# Mutating a nanobody against a cupin protein

The target was a cupin domain-containing protein from *Candidatus* Methanoperedens nitroreducens.

Target sequence: MIEMKDALQTAPTVYTLLMENDRVRVLDVRVKPGEKVAMHAHPDHVAYVLGGQRLKFTSKDGKSKEYELKAGQVLWIEAGPHSVENISKVEAHVIMVELKPLIRPEIL

Starting nanobody, numbered sequentially along the chain: QVQLQESGGGLVQAGGSLRLSCAASGSTRPFYYMGWYRQAPGKQREFVAISWGYYTDYAGSVKGRFTISRDNAKNTVYLQMNSLEPEDTAVYYCNVYYQGRDYWGQGTQVTVSA

Predicted complex (target, then binder):
């Protein structure tokens, strides 16, 4: 059985709520050197990188990819589950803007 | 390519129950956003329910009566409809939002007689 778990509940030391309204939830993300974050899911989101060096992301199918972080990067990341490991000696620091779904179809 | 197939519609008397199913294909991963909309004759399509991650949301008119659920291993979303009213009569559409696009099934008719 595949479950999707919330980031704040899964990793409350990594994700900190900055603000939330009906459109977005904004998280401060800090992953310490060597820290591993258990499998959890995000909706579609924007990530703004403030600092860090290298993270390893593992998707639900067990495949992993390493990414080099660069301060000032802005990324669009599609919804889905992942786990994260900071495989560097530099704290990763990201502002994450999660998008809430549009509830209505377009009005004609 | 994402394809959606609804089932479970039919005719039921007021106060009755139906369970709709929507099998999704076109991805080996479970879809994150899956939901249900409906369209009554002469009206615009309206939101019914959505499952997104561990969250669920409902239209106010169905809250407490309808329950959305999913089986991620089967990439299938369900709508359990209880305490049906004639005003619930509509074509019910499965919806998936994926990679910036909405995908829709063909619809399944639900008719609630007084």
């Amino acid at each position: 059985m595949i479950e999707m778990k919330d980031a704040l509940q899964t990793a409350p030391t990594v994700y900190t709520l900055l603000m939330e309204n009906d459109r977005v939830r904004v998280l401060d993300v800090r992953v310490k050197p060597g820290e591993k974050v258990a499998m959890h899911a995000h909706p579609d989101h924007v990530a703004y990188v403030l600092g860090g060096q290298r993270l390893k992301f593992t998707s639900k199918d067990g495949k992993s990819k390493e990414y080099e972080l660069k301060a000032g990067q802005v990324l669009w990341i599609e919804a889905g589950p992942h786990s994260v490991e900071n495989i560097s000696k530099v704290e990763a620091h990201v502002i994450m803007v999660e998008l809430k779904p549009l509830i209505r179809p377009e009005i004609l | 390519q994402v394809q959606l197939q609804e089932s479970g519609g039919g005719l039921v008397q007021a106060g009755g129950s139906l369970r709709l199913s929507c099998a999704a294909s076109g991805s080996t991963r479970p879809f994150y956003y899956m939901g249900w909309y409906r369209q009554a004759p002469g009206k615009q399509r309206e939101f019914v329910a959505i499952s997104w991650g561990y969250y669920t949301d409902y239209a106010g008119s169905v809250k407490g009566r309808f329950t959305i659920s999913r089986d991620n291993a089967k990439n299938t979303v369900y709508l359990q409809m209880n305490s049906l009213e004639p005003e619930d009569t509509a074509v019910y559409y499965c919806n998936v939002y994926y990679q910036g696009r909405d995908y829709w099934g063909q619809g399944t008719q639900v008719t609630v007689s007084a």

All structures and binding outcomes here were computed, not measured.

## Step 1: Tyr54 to Leu

For Tyr54 to Leu, in the binder's CDR2, the predicted binding outlook was positive. The starting design had no reliable pose, whereas the mutant docked with Leu54 against Met4 and Lys5 in a target loop. A flexible, nonpolar side chain may have suited methionine and the hydrocarbon stem of lysine better than a rigid phenol did. This mutant became the reference, the best design so far and the basis for further mutations.

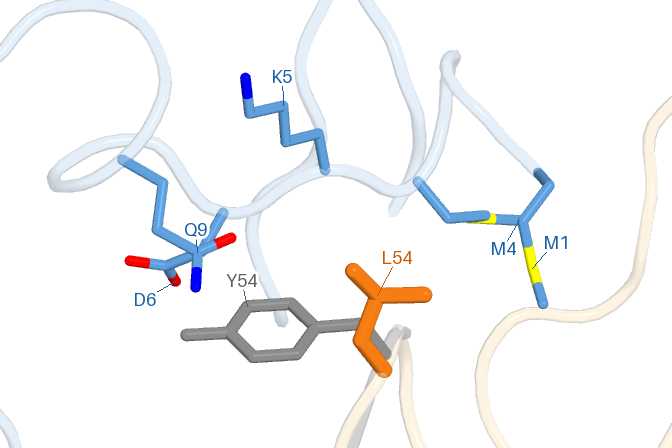
Tyr54 to Leu near target Met4, Lys5 and Asp6, with the old side chain gray, the new one orange and target residues blue. Here and below, any dashes link polar atoms that lie close in one sampled model; the text counts only contacts that most of the models share.

## Step 2: Tyr33 to Arg and Ile50 to Thr

Together, Tyr33 to Arg in CDR1 and Ile50 to Thr in CDR2 were a large downgrade to predicted binding. In the reference, Tyr33 lay against target Pro43, Ala79 and Pro101 and hydrogen-bonded to the backbone of Asp44, while Ile50 also touched Pro101. The mutant had no dependable pose. Charge and polarity probably suited this nonpolar patch poorly, though the step could not apportion blame. Both mutations were discarded.

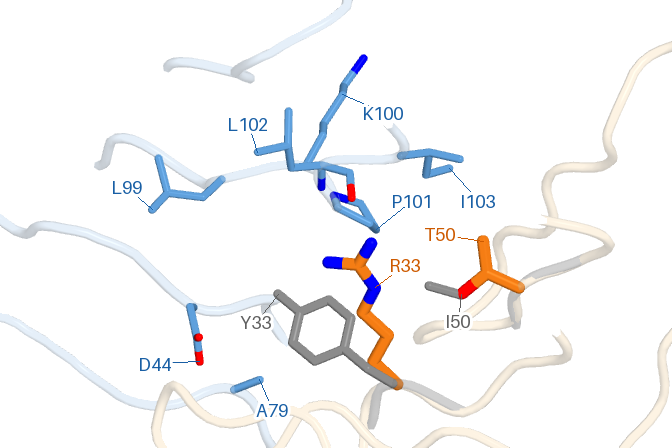
Tyr33 to Arg and Ile50 to Thr, overlaid on the reference pose near target Asp44, Ala79 and Pro101.

## Step 3: Tyr55 to Phe

Tyr55 to Phe, in CDR2, sent predicted affinity down. The tyrosine had hydrogen-bonded to target Asp6 and Arg25, and the mutant could not be placed with confidence. Phenylalanine lacks only the hydroxyl, which can both donate and accept hydrogen bonds, so that group was probably what mattered. Tyr55 stayed.

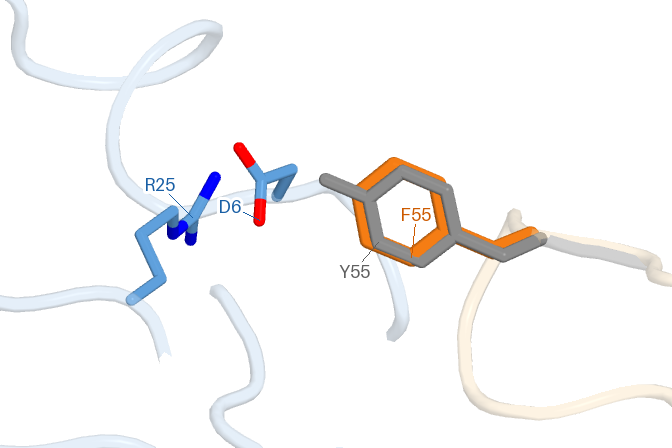
Tyr55 to Phe beside target Asp6 and Arg25.

## Step 4: Trp52 to Met

The predicted outlook for Trp52 to Met, in CDR2, was strongly negative. Trp52 had packed against target loop residues Pro43, Lys100 and Pro101, and without it the pose became uncertain. Proline rings stack well on aromatic faces, and methionine, although hydrophobic, offers no such flat surface. The reference was unchanged.

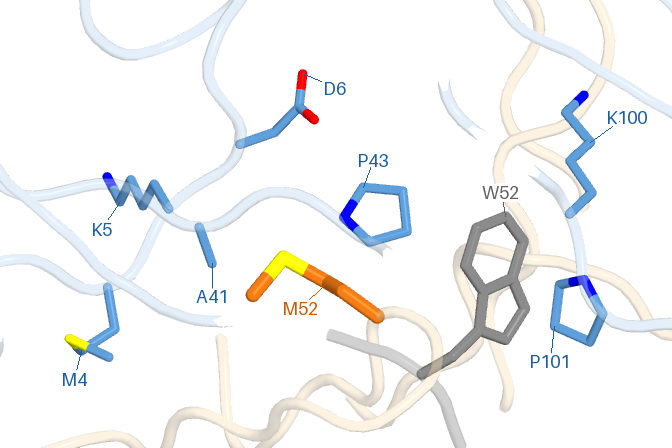
Trp52 to Met near target Pro43, Lys100 and Pro101.

## Step 5: Tyr33 to Trp

Tyr33 to Trp amounted to a major downgrade in modelled binding, and no reliable pose emerged. Tryptophan kept an aromatic face, but its larger ring may not have fitted among target Pro43, Ala79 and Pro101. Nor could it be assumed to reproduce tyrosine's hydrogen bond to the Asp44 backbone. It was rejected.

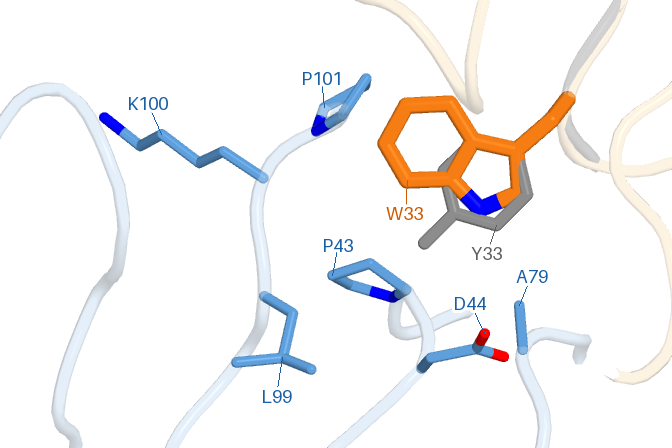
Tyr33 to Trp, overlaid on the reference pose near target Pro43, Asp44, Ala79 and Pro101.

## Step 6: Tyr55 to Trp

With Tyr55 to Trp, predicted affinity fell, and the mutant lacked a convincing pose. The indole nitrogen can donate a hydrogen bond but cannot accept one, and it sits elsewhere than the tyrosine hydroxyl. It was therefore probably a poor partner for the target's Asp6 and Arg25. Tyrosine was retained.

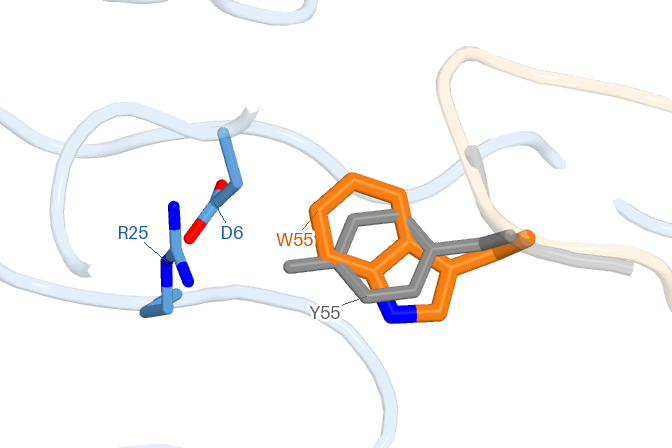
Tyr55 to Trp beside target Asp6 and Arg25.

## Step 7: Asp57 to Trp

For Asp57 to Trp, in CDR2, the computed binding outlook was much poorer. Asp57 had made no persistent contact with the target, yet the mutant no longer docked reliably. The contacts did not explain this, although a bulky ring could have crowded the edge of the interface. The mutation was dropped.

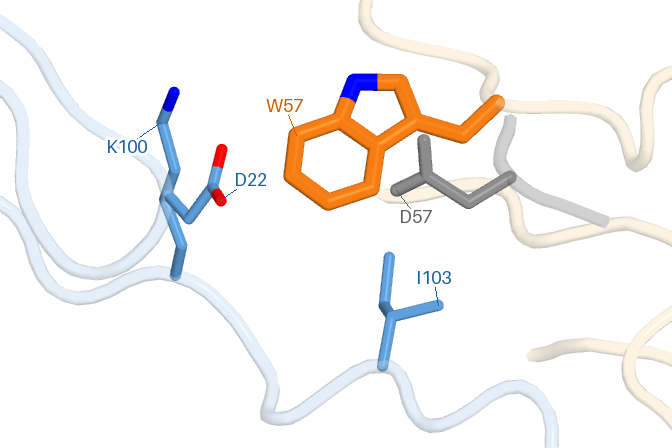
Asp57 to Trp near target Asp22, Lys100 and Ile103.

## Step 8: Tyr33 to Leu

Tyr33 to Leu was a steep downgrade to predicted binding and left the pose unresolved. Leucine remained hydrophobic, but it had neither a ring to lay against the target's prolines nor a hydroxyl for the Asp44 backbone. Nonpolar character alone seemed insufficient, and the reference stood.

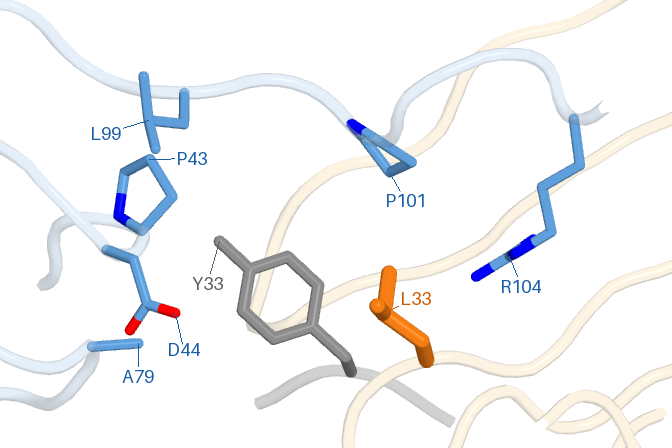
Tyr33 to Leu near target Pro43, Asp44, Ala79 and Pro101.

## Step 9: Trp52 to Gln

Trp52 to Gln drove predicted affinity sharply down, with no trustworthy pose. A small polar amide replaced the broad ring that had covered target Pro43, Lys100 and Pro101. Since nonpolar methionine had also fared badly, the lost ring surface was a likelier cause than polarity alone. Trp52 was kept.

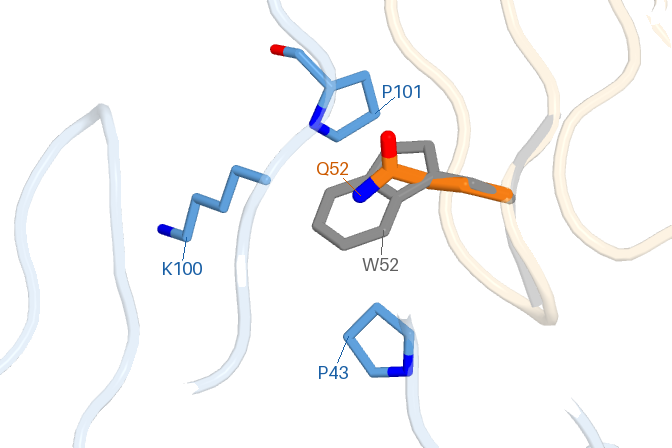
Trp52 to Gln, overlaid on the reference pose near target Pro43, Lys100 and Pro101.

## Step 10: Tyr55 to Leu

The modelled outlook for Tyr55 to Leu was very unfavorable, and docking became uncertain. Leucine could not hydrogen-bond to target Asp6 or Arg25. The setback exceeded those with phenylalanine and tryptophan, suggesting that the aromatic ring contributed something beyond carrying the hydroxyl. Leucine was not adopted.

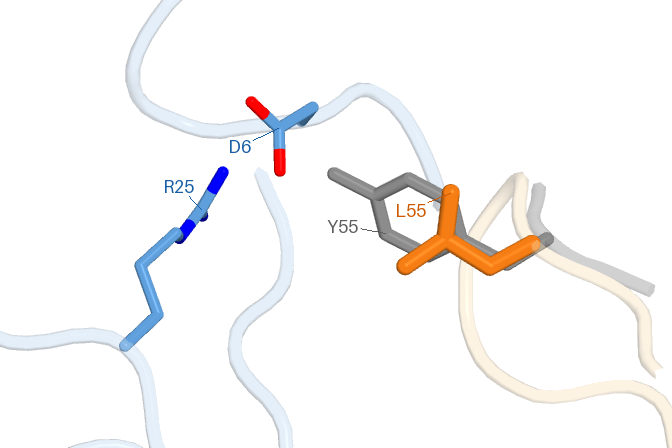
Tyr55 to Leu beside target Asp6 and Arg25.

## Step 11: Asp57 to Val

Asp57 to Val counted as a downgrade to expected binding, though a milder one than tryptophan. Again the mutant had no secure pose, and no lost contact accounted for it. Valine is small, so crowding alone was an unlikely explanation for both results. Aspartate's charge or its effect on CDR2 shape may have mattered, and it stayed.

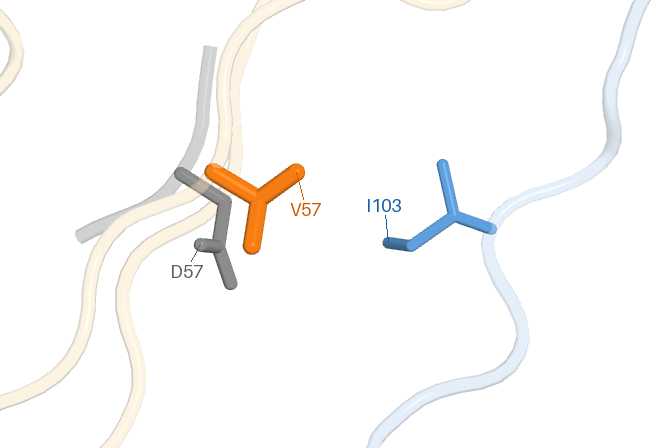
Asp57 to Val near target Ile103.

## Step 12: Ile50 to Val

Predicted affinity dropped steeply with Ile50 to Val. Isoleucine had rested on target Pro101, and the mutant could not be positioned reliably. Valine is similarly nonpolar and branched but one carbon shorter, so the packing apparently depended on reach. The equally short threonine of step 2 may have shared this problem. Ile50 remained.

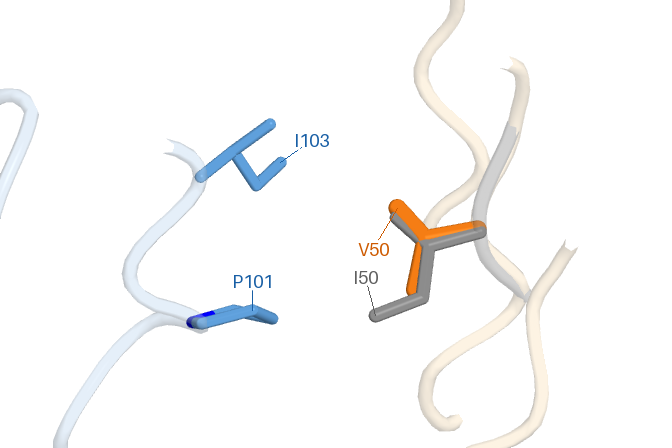
Ile50 to Val, overlaid on the reference pose near target Pro101 and Ile103.

## Step 13: Tyr33 to Val

For Tyr33 to Val, the predicted outlook was markedly worse, and no credible pose was found. Valine was probably too short to span target Pro43, Ala79 and Pro101, and its side chain could not bond to the Asp44 backbone. With larger and smaller replacements both disfavored, the site appeared to need tyrosine's particular shape and hydroxyl. The reference kept it.

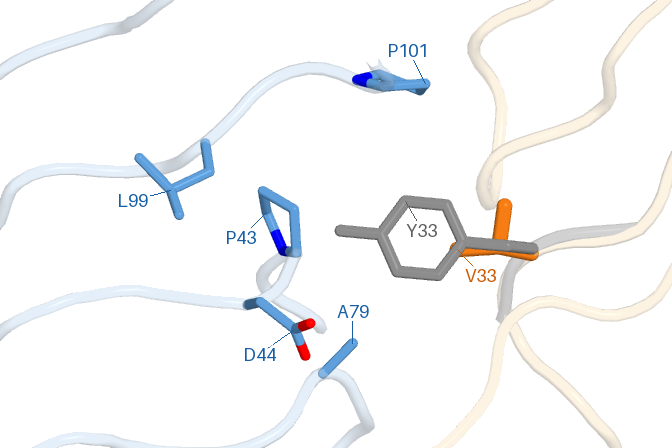
Tyr33 to Val, overlaid on the reference pose near target Pro43, Asp44, Ala79 and Pro101.

## Step 14: Trp52 to Phe

Trp52 to Phe was a severe downgrade to computed binding and gave no dependable pose. Phenylalanine preserved aromaticity, but its smaller ring presumably could not cover target Pro43, Lys100 and Pro101 together. All the replacements pointed to a need for the full indole, which was retained.

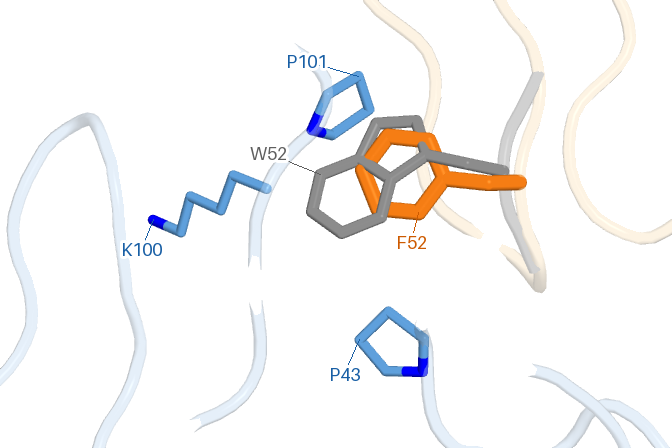
Trp52 to Phe, overlaid on the reference pose near target Pro43, Lys100 and Pro101.

## Step 15: Gly53 to Leu and Gln99 to Ser

Gly53 to Leu in CDR2, combined with Gln99 to Ser in CDR3, moved predicted affinity up. Gly53 had made no lasting contact, whereas Leu53 packed against target Met4, Ala41, His42 and Pro43, apparently filling unused space. Gln99 had leaned on target Glu78, and Ser99 hydrogen-bonded to it instead.

Nearby, binder Tyr32 exchanged target Ala41 and His42 for Gly80, Leu54 gained contact with Asp6, and binder Pro30 left Met4. Either mutation could have supplied the benefit, and both entered the new reference.

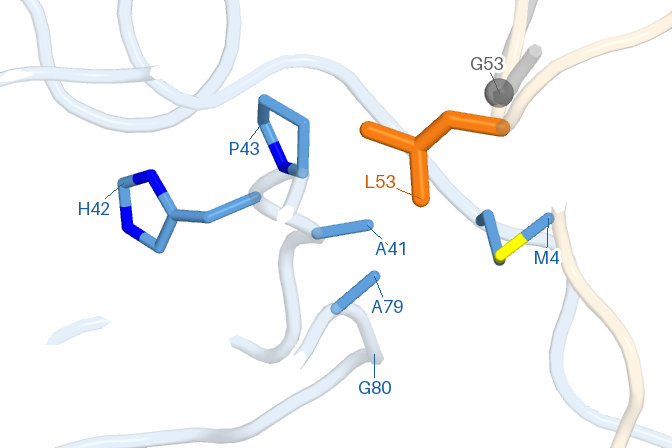
Gly53 to Leu near target Met4, Ala41, His42 and Pro43.

## Step 16: Leu54 to Met

The predicted binding outlook for Leu54 to Met was favorable. Methionine touched the same target residues as leucine, namely Met4, Lys5 and Asp6, while binder Tyr33 lost its packing on Asp44 and Leu53 lost Ala41. These contacts did not explain the gain, though an unbranched chain may have followed the loop's surface more comfortably. Met54 was carried forward.

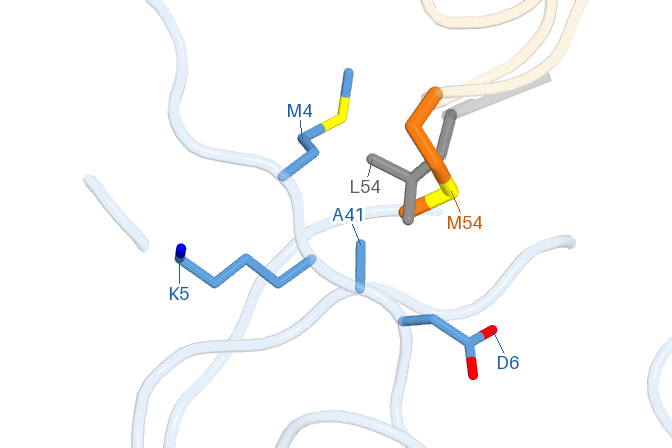
Leu54 to Met near target Met4, Lys5 and Asp6.

## Step 17: Ser99 to Tyr

Ser99 to Tyr represented a large downgrade to predicted binding. In the current reference, serine only grazed target Glu78, yet the mutant had no reliable pose. Losing so light a contact seemed an insufficient cause. More plausibly, a rigid ring did not fit where serine and the flexible glutamine had. Ser99 stayed.

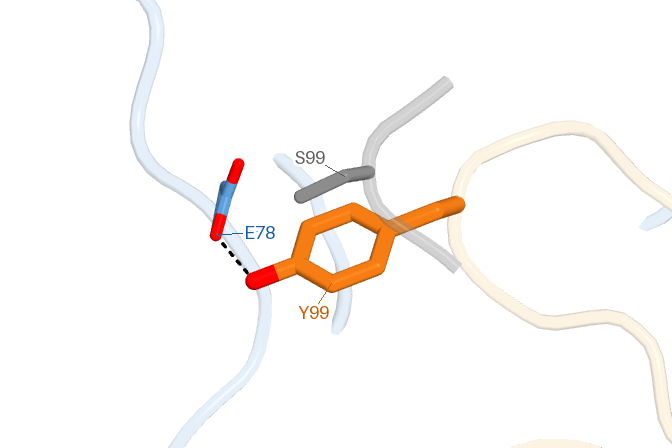
Ser99 to Tyr beside target Glu78.

## Step 18: Gly100 to Thr

With Gly100 to Thr, in CDR3, predicted affinity rose. Glycine had made no consistent contact, but threonine packed on Trp76 in a target strand. Binder Tyr33 also gained packing on Pro43, and Tyr97 formed a hydrogen bond to target Asp44. The added side chain may have both covered part of the indole and steadied CDR3. This mutant became the reference.

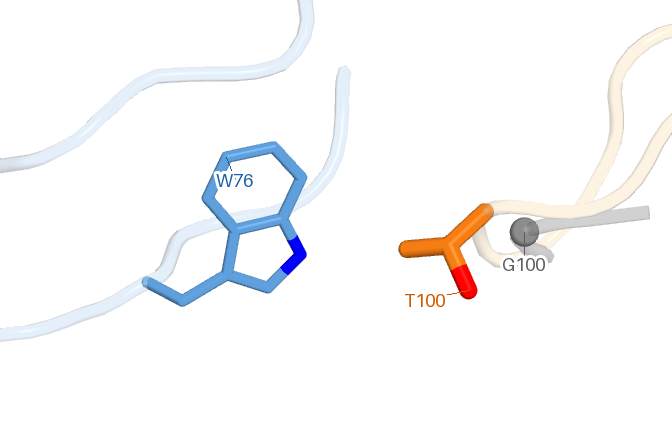
Gly100 to Thr beside target Trp76.

## Step 19: Tyr98 to Asp

For Tyr98 to Asp, in CDR3, the predicted outlook was strongly negative. Neither residue touched the target consistently, but the pose shifted. Binder Arg29 lost its salt bridge with target Glu78, and Tyr32 left Met4 and Gly80 for Pro43 and a hydrogen bond to the Asp44 backbone. Binder Tyr55 gained packing on Asp6. Tyr98 may have supported the binding loops from within the nanobody, and it was kept.

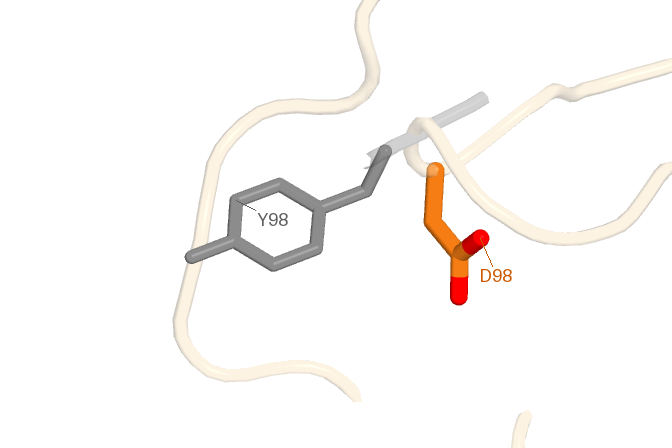
Tyr98 to Asp, with no target residue close enough to be drawn.

## The resulting design

The best design was the reference from step 18, which differed from the start by Gly53 to Leu, Tyr54 to Met, Gln99 to Ser and Gly100 to Thr. Its predicted binding was far better than the starting design's, and its interface was modelled with confidence.

Final sequence: QVQLQESGGGLVQAGGSLRLSCAASGSTRPFYYMGWYRQAPGKQREFVAISWLMYTDYAGSVKGRFTISRDNAKNTVYLQMNSLEPEDTAVYYCNVYYSTRDYWGQGTQVTVSA

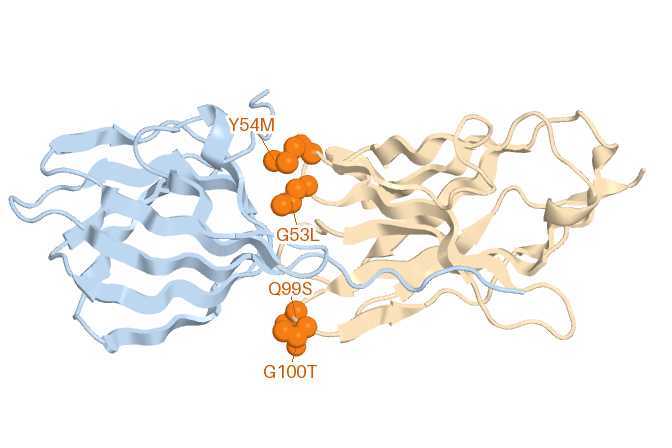
The final complex, with the target pale blue, the binder pale orange and side chains that differ from the start as orange spheres.

## What this target wants from a binder

The predictions favored closely fitted side chains over the target's Pro43 and Pro101. On the binder, that meant Tyr33 with its hydrogen bond to the Asp44 backbone, the broad ring of Trp52, and the full length of Ile50. Beside target Asp6, they favored the ring and hydroxyl of Tyr55.

Around this core, the models preferred flexible, nonpolar Met54 against target Met4 and Lys5, and Thr100 against Trp76. Leu53 on target His42 and Pro43 and Ser99 bonded to Glu78 were favored as a pair. Other binder contacts in the final model were never tested by mutating the residue in that setting: Arg29 paired with Glu78, Tyr97 bonded to Asp44, Tyr32 lay on Met4 and Ala79 to Pro81, and framework Phe47 and CDR2 Asp57 touched Ile103.

The predictions argued against even conservative replacements at binder positions 33, 50, 52 and 55, and against a bulky ring at 99. They also disfavored hydrophobic residues at 57 and aspartate at 98, so a position without steady target contact was not necessarily free to change.